A glutamate on one helix of the target, an antibiotic biosynthesis monooxygenase from Gammaproteobacteria, hydrogen-bonds to the backbone at the tip of this antibody Fv's CDR-H3. Beside it lies a hydrophobic patch, with more acidic residues nearby. All structures here are computed, and every effect on binding is a judgment from a modelled interface, not a measurement.

Target: MITRIRQGRTRPGQAGEYEPLLLEHVFPEIAARALSGWLGYELLRRERSHEVEFVTIMHFDDQAALHTFDHLDGSAEGVPPEARTLLAHFDSLSSHYRTVAVRAGGHTT

Starting Fv: VH: QVQLVQSGAEVKKPGASVKVSCKAFGYNFTKGSMHWVRQAPGQGLEWVGWILPSRGYTNYAQKFQGRVTMTRDTSISTAYMELSRLRSDDTAVYYCARPGIIFSDDQIWGQGTMVTVSS VL: DIQMTQSPSSVSASVGDRVTIACRASESISKELNWYQQRPGKAPQLLIYAADNLKSGVPSRFSGSGSGTDFTLTINSLQPEDFATYYCQQSWEPPLTFGGGTKLEIK

Numbering is sequential along each chain. Binder residues are marked VH or VL, and unmarked ones belong to the target.

## Trial 1: VL 32

VL p.Glu32Ser is predicted to be helpful and gives the new parent sequence. The glutamate lies against Ser75 and hydrogen-bonds to the Ala76 backbone, whereas serine makes no lasting contact. VH Ser54 gains a backbone hydrogen bond to His25, but the local contacts do not explain the improvement.

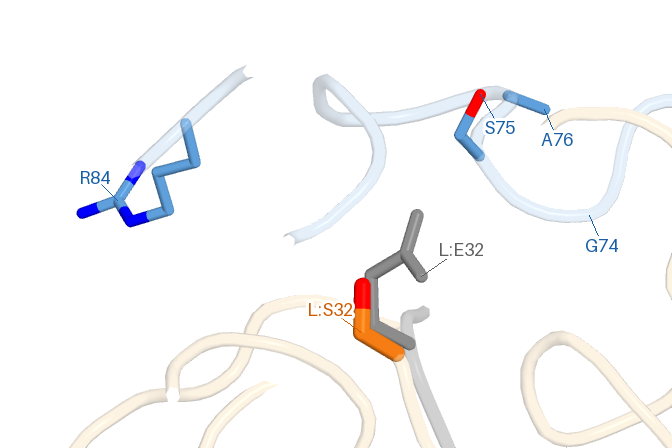
VL p.Glu32Ser, with the old side chain gray, the new one orange, and target Gly74, Ser75, Ala76 and Arg84 blue. Here and below, any dashes link polar atoms that lie close in one sampled model; only those that persist from model to model count as bonds in the text.

## Trial 2: VH 57

The predicted effect of VH p.Tyr57Glu is strongly negative. Tyrosine rests on Glu17 and hydrogen-bonds to the Gly16 backbone, while the variant cannot be placed reliably. Repulsion from Glu17 is a likely cause.

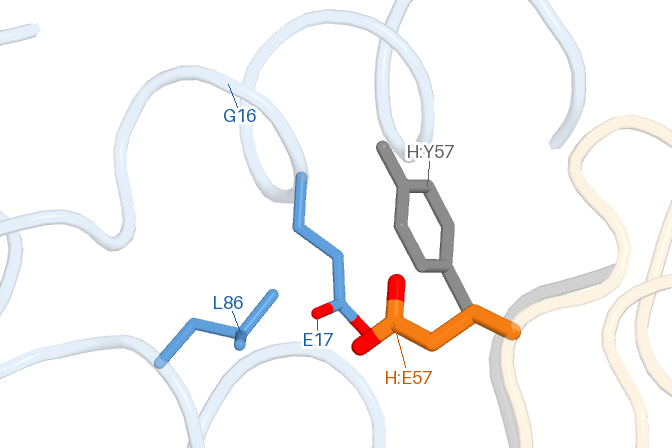
VH p.Tyr57Glu overlaid on the parent pose, near Gly16, Glu17 and Leu86.

## Trial 3: VH 57

VH p.Tyr57Phe is predicted to be harmful. The ring still meets Glu17, but the bond to Gly16 goes, as do neighbouring contacts with Glu24, His25 and Pro28. This position seems to prefer a side chain that can donate a hydrogen bond.

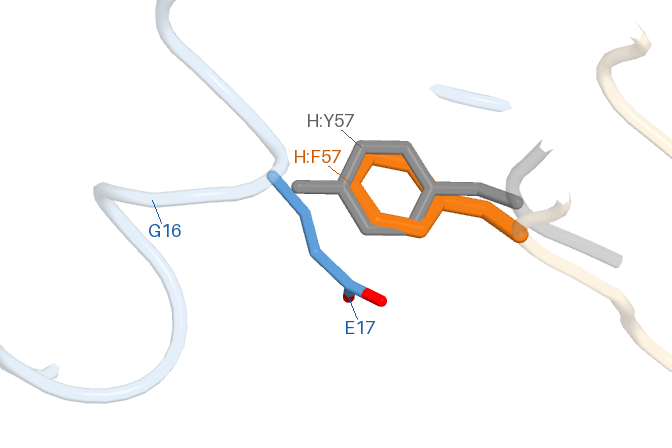
VH p.Tyr57Phe beside Gly16 and Glu17.

## Trial 4: VH 55

For VH p.Arg55Lys, the predicted effect is negative. Both side chains lie against Pro20 and form a salt bridge with Glu24, so the contacts leave the difference unexplained. Arginine's broader guanidinium group may fit the carboxylate better.

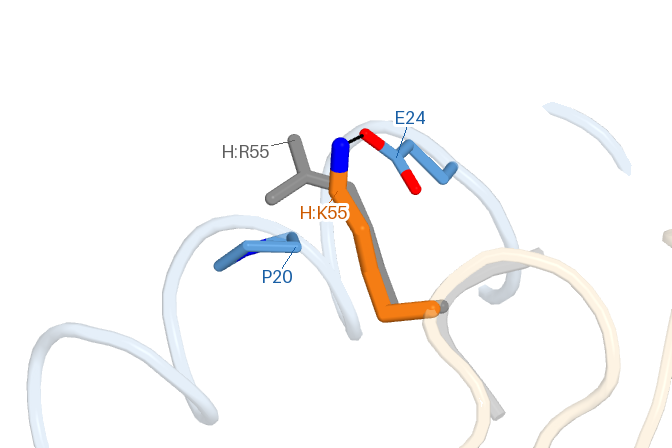
VH p.Arg55Lys with Pro20 and Glu24.

## Trial 5: VH 103

VH p.Phe103Leu, in CDR-H3, is predicted to be very harmful. Phenylalanine nestles among Glu29, Ile30, Arg33, Leu35, Phe69 and Leu72. Leucine reaches only Arg33 and Leu72 and loses the backbone bond to Glu29, while VH Ile102 parts from Phe69 and Asp73. The smaller side chain probably underfills the patch.

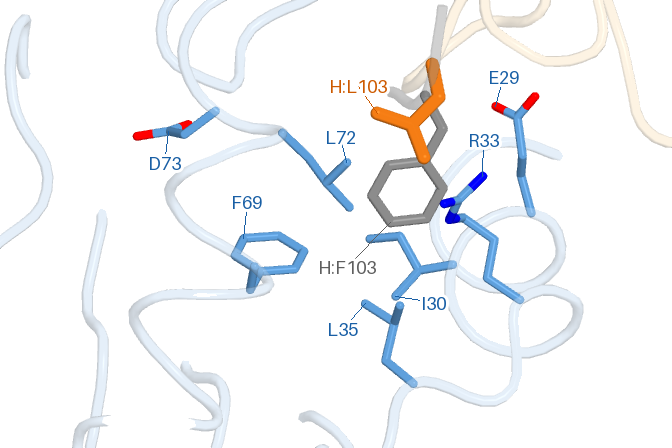
VH p.Phe103Leu among Glu29, Ile30, Arg33, Leu35, Phe69 and Leu72.

## Trial 6: VH 32 and 59

Together, VH p.Gly32Thr + VH p.Asn59Arg have a strongly negative predicted effect. In the parent, the glycine backbone bonds to His25 and the asparagine grazes Thr85. The variant has no dependable modelled orientation. Either larger residue could crowd the interface.

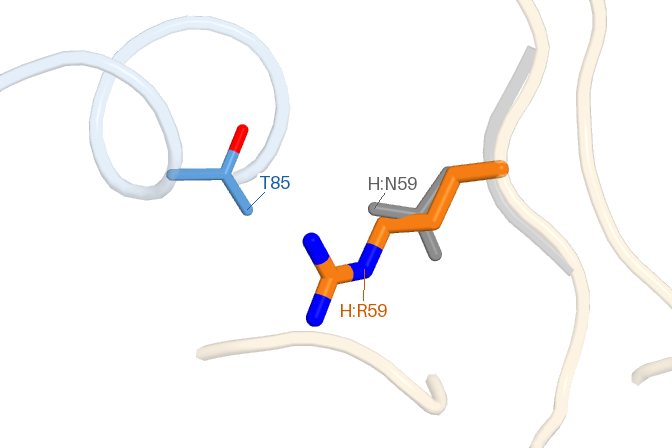
VH p.Asn59Arg overlaid on the parent pose, near Thr85.

## Trial 7: VH 102

VH p.Ile102Lys is predicted to be severely harmful. Isoleucine sits against Val26, Ile30, Phe69, Asp73 and Pro80, with its backbone bonded to Glu29 and Gly74. No convincing complex emerges with lysine, plausibly because burying a charge among mostly nonpolar groups is costly.

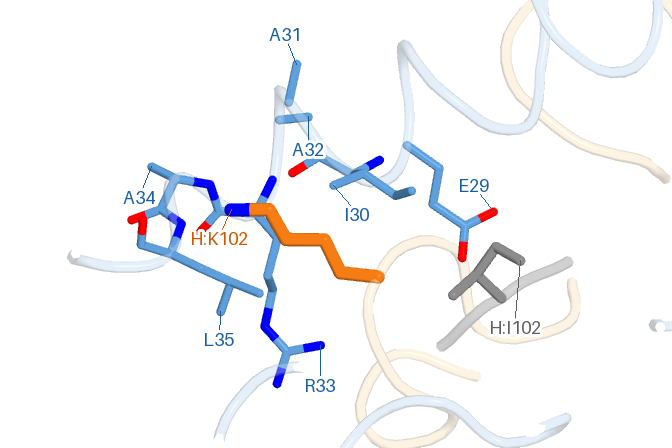
VH p.Ile102Lys overlaid on the parent pose, beside Glu29 through Leu35.

## Trial 8: VH 57 and VL 32

With VH p.Tyr57Arg + VL p.Ser32Glu, the predicted effect is positive, and both enter the parent sequence. Arginine gives up the Gly16 bond but brings positive charge against Glu17, and the restored glutamate meets Ser75 again. The links from VH His35 to Glu82 and from VH Asp106 to Arg33 drop out. Only the arginine now differs from the starting Fv, so it accounts for the gain over that design, probably through charge complementarity.

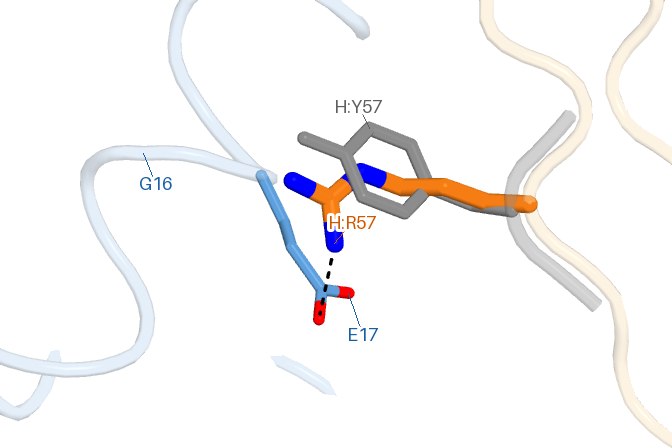
VH p.Tyr57Arg beside Gly16 and Glu17.

## Trial 9: VH 55 and 57

VH p.Arg55Ser + VH p.Arg57Phe is predicted to be very harmful. Serine trades the Glu24 salt bridge and Pro20 contact for a hydrogen bond to Glu17, and phenylalanine lies on Glu17 and Leu86. Stripping both charges from a loop facing acidic residues probably hurts, though neither substitution's share is isolated.

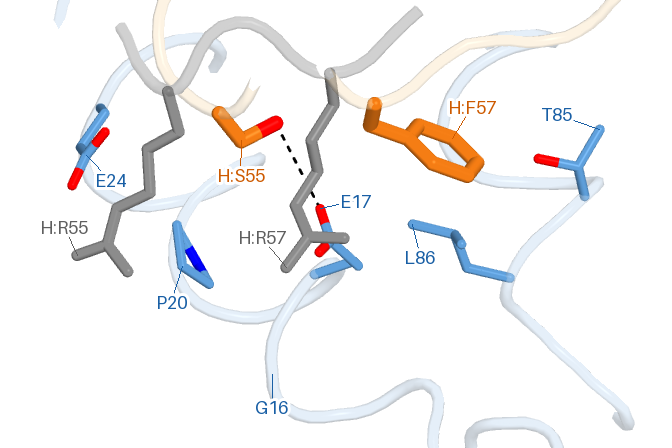
VH p.Arg55Ser + VH p.Arg57Phe with Glu17, Pro20, Glu24 and Leu86.

## Trial 10: VH 104

VH p.Ser104Pro is predicted to be helpful and joins the parent sequence. Serine only brushes Leu72 and Gly74, whereas proline settles onto Gly74. VH Asp106 regains its salt bridge with Arg33, although VH Ser33 loses its bond to Glu82. Proline's restricted backbone may hold CDR-H3 in a suitable shape.

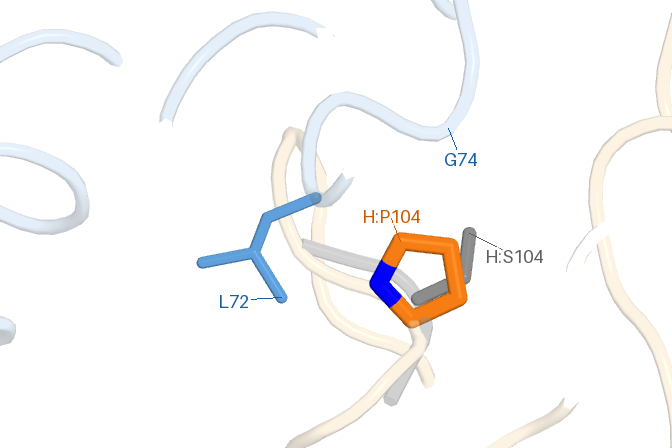
VH p.Ser104Pro next to Leu72 and Gly74.

## Trial 11: VL 32 and 49

VL p.Glu32Asp + VL p.Tyr49Phe is predicted to be harmless, but offers no clear gain and is not kept. Aspartate exchanges the Ser75 contacts for a salt bridge with Arg84. Phenylalanine stays on Leu72 without tyrosine's bond to the His71 backbone. These changes may cancel, or each may matter little.

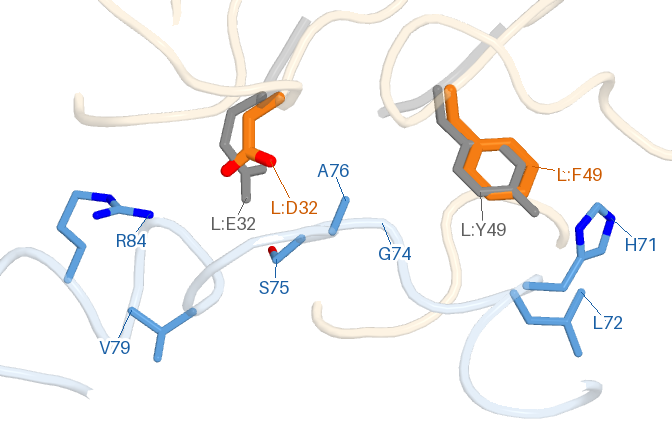
VL p.Glu32Asp + VL p.Tyr49Phe with His71, Leu72, Ser75 and Arg84.

## Trial 12: VH 35

The predicted effect of VH p.His35Gly is neutral, and the parent sequence stands. Histidine scarcely reaches Glu82 in this parent, and glycine has no stable contact, so there seems to be little to lose. A new salt bridge between VL Glu93 and Arg84 brings no net advantage.

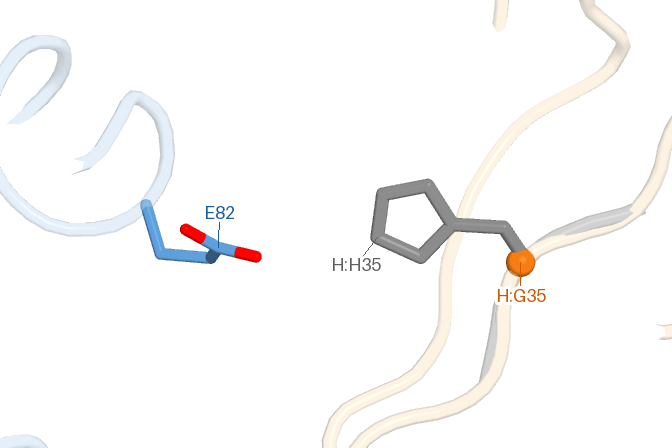
VH p.His35Gly near Glu82.

## Trial 13: VH 31 and VL 32

For VH p.Lys31Tyr + VL p.Glu32Thr, the predicted effect is strongly negative. The lysine leans on Pro28 with its backbone bonded to His25, and the glutamate bonds to Ser75. The variant's placement is too uncertain to show which substitution does the damage.

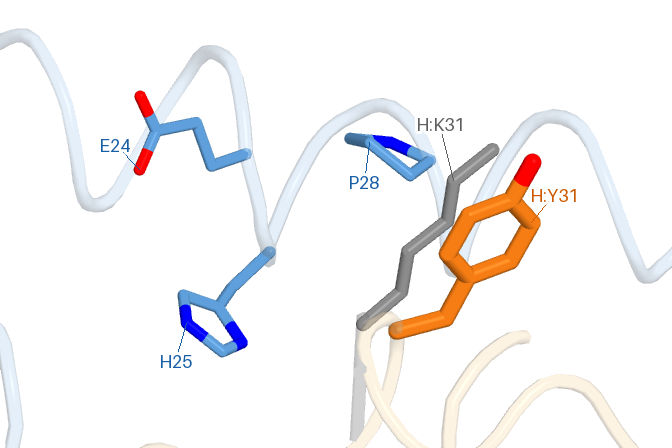
VH p.Lys31Tyr overlaid on the parent pose, near Glu24, His25 and Pro28.

## Trial 14: VH 100

VH p.Gly100Glu is predicted to be highly harmful. Glycine lies just within reach of Glu29, and the variant finds no reliable position. An added carboxylate would probably crowd and repel the very residue that holds the CDR-H3 backbone.

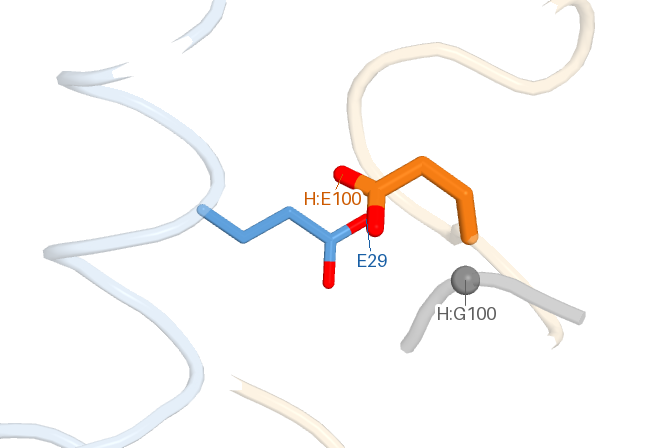
VH p.Gly100Glu overlaid on the parent pose, beside Glu29.

## Trial 15: VL 49 and 92

A large negative effect is predicted for VL p.Tyr49Asp + VL p.Trp92Ser. Tyrosine's hold on His71 and Leu72 dwindles to a glancing contact with Gly74. Tryptophan covers Arg84 and Phe90, while serine merely skims Pro81 and Arg84. Lost aromatic packing at either site or both is the likely cause.

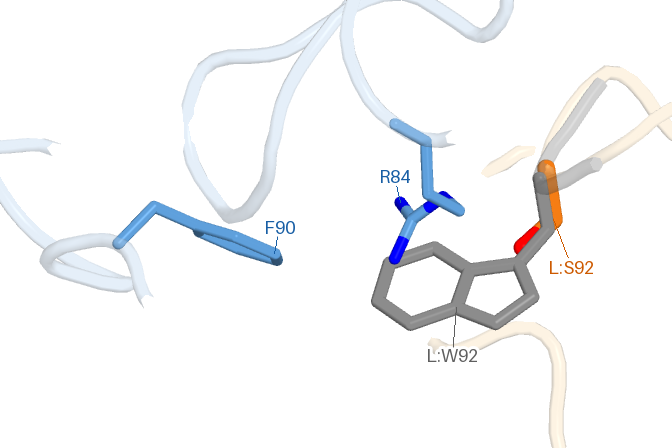
VL p.Trp92Ser with Arg84 and Phe90.

## Trial 16: VH 101 and VL 49

VH p.Ile101Tyr + VL p.Tyr49Phe is predicted to be very harmful. The new tyrosine keeps isoleucine's contacts with His25, Glu29, Pro80 and Glu82, and even adds Val26 packing and a His25 hydrogen bond. Phenylalanine again loses the His71 bond. The contacts hardly explain so large a drop. Bulk at VH 101 is suspect, since the VL substitution is tolerated in trial 11, albeit with a different partner.

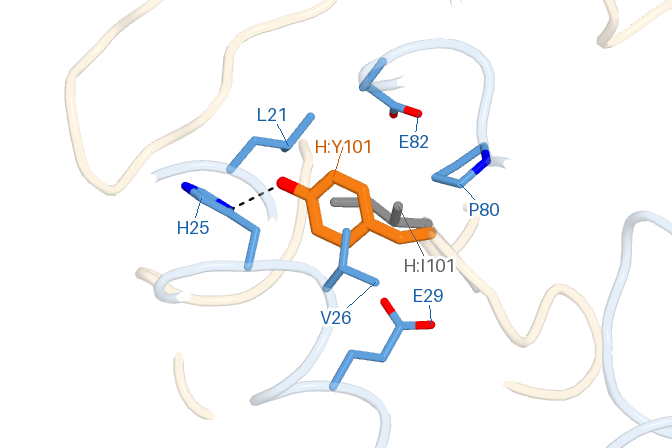
VH p.Ile101Tyr among His25, Val26, Glu29, Pro80 and Glu82.

## Trial 17: VH 103

The predicted effect of VH p.Phe103Tyr is strongly negative. The backbone bond to Glu29 survives, but the ring loses Leu35 and Phe69, and VH Ile102 also leaves Phe69. The nonpolar patch apparently cannot accommodate the hydroxyl.

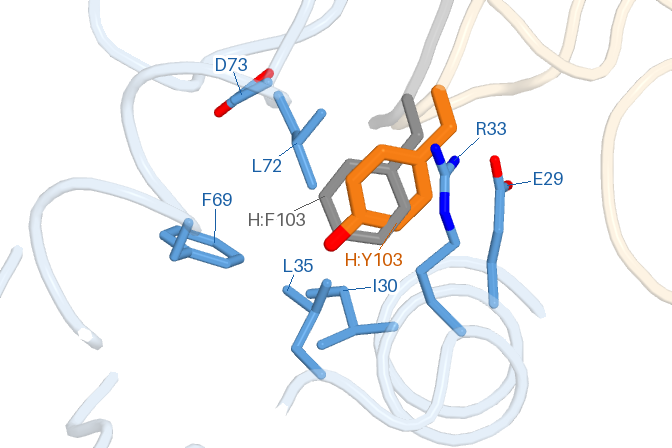
VH p.Phe103Tyr among Glu29, Ile30, Arg33, Leu35, Phe69 and Leu72.

## The resulting design

The best design comes from trial 10 and carries VH p.Tyr57Arg + VH p.Ser104Pro, with VL back at its starting sequence. Its predicted binding is far better than the starting Fv's, and its confidently modelled interface includes a salt bridge from VH Arg57 to Glu17.

Final Fv: VH: QVQLVQSGAEVKKPGASVKVSCKAFGYNFTKGSMHWVRQAPGQGLEWVGWILPSRGRTNYAQKFQGRVTMTRDTSISTAYMELSRLRSDDTAVYYCARPGIIFPDDQIWGQGTMVTVSS VL: DIQMTQSPSSVSASVGDRVTIACRASESISKELNWYQQRPGKAPQLLIYAADNLKSGVPSRFSGSGSGTDFTLTINSLQPEDFATYYCQQSWEPPLTFGGGTKLEIK

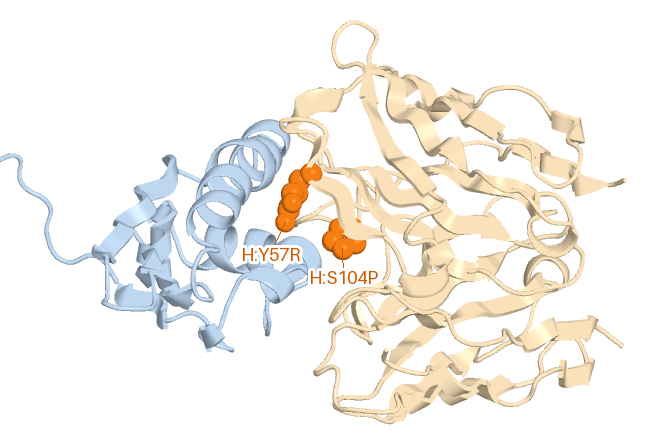
The final complex, with the target pale blue, the binder pale orange, and VH Arg57 and VH Pro104 as orange spheres.

## What this target wants

The predictions favor a closely fitted, nonpolar CDR-H3 tip. VH Ile101, VH Ile102 and VH Phe103 present their backbone to Glu29, and the latter two fill the patch around Ile30 and Phe69. Glycine at VH 100 and proline at VH 104 are the preferred flanks. In CDR-H2, arginines at VH 55 and VH 57 complement Glu24 and Glu17. Aromatic residues at VL 49 and VL 92 appear worth keeping, though their removal is tested only jointly, while VH 35 is more forgiving.

The predictions disfavor acidic side chains facing Glu17 or Glu29, a charge at VH 102, and a smaller or hydroxyl-bearing replacement for VH Phe103.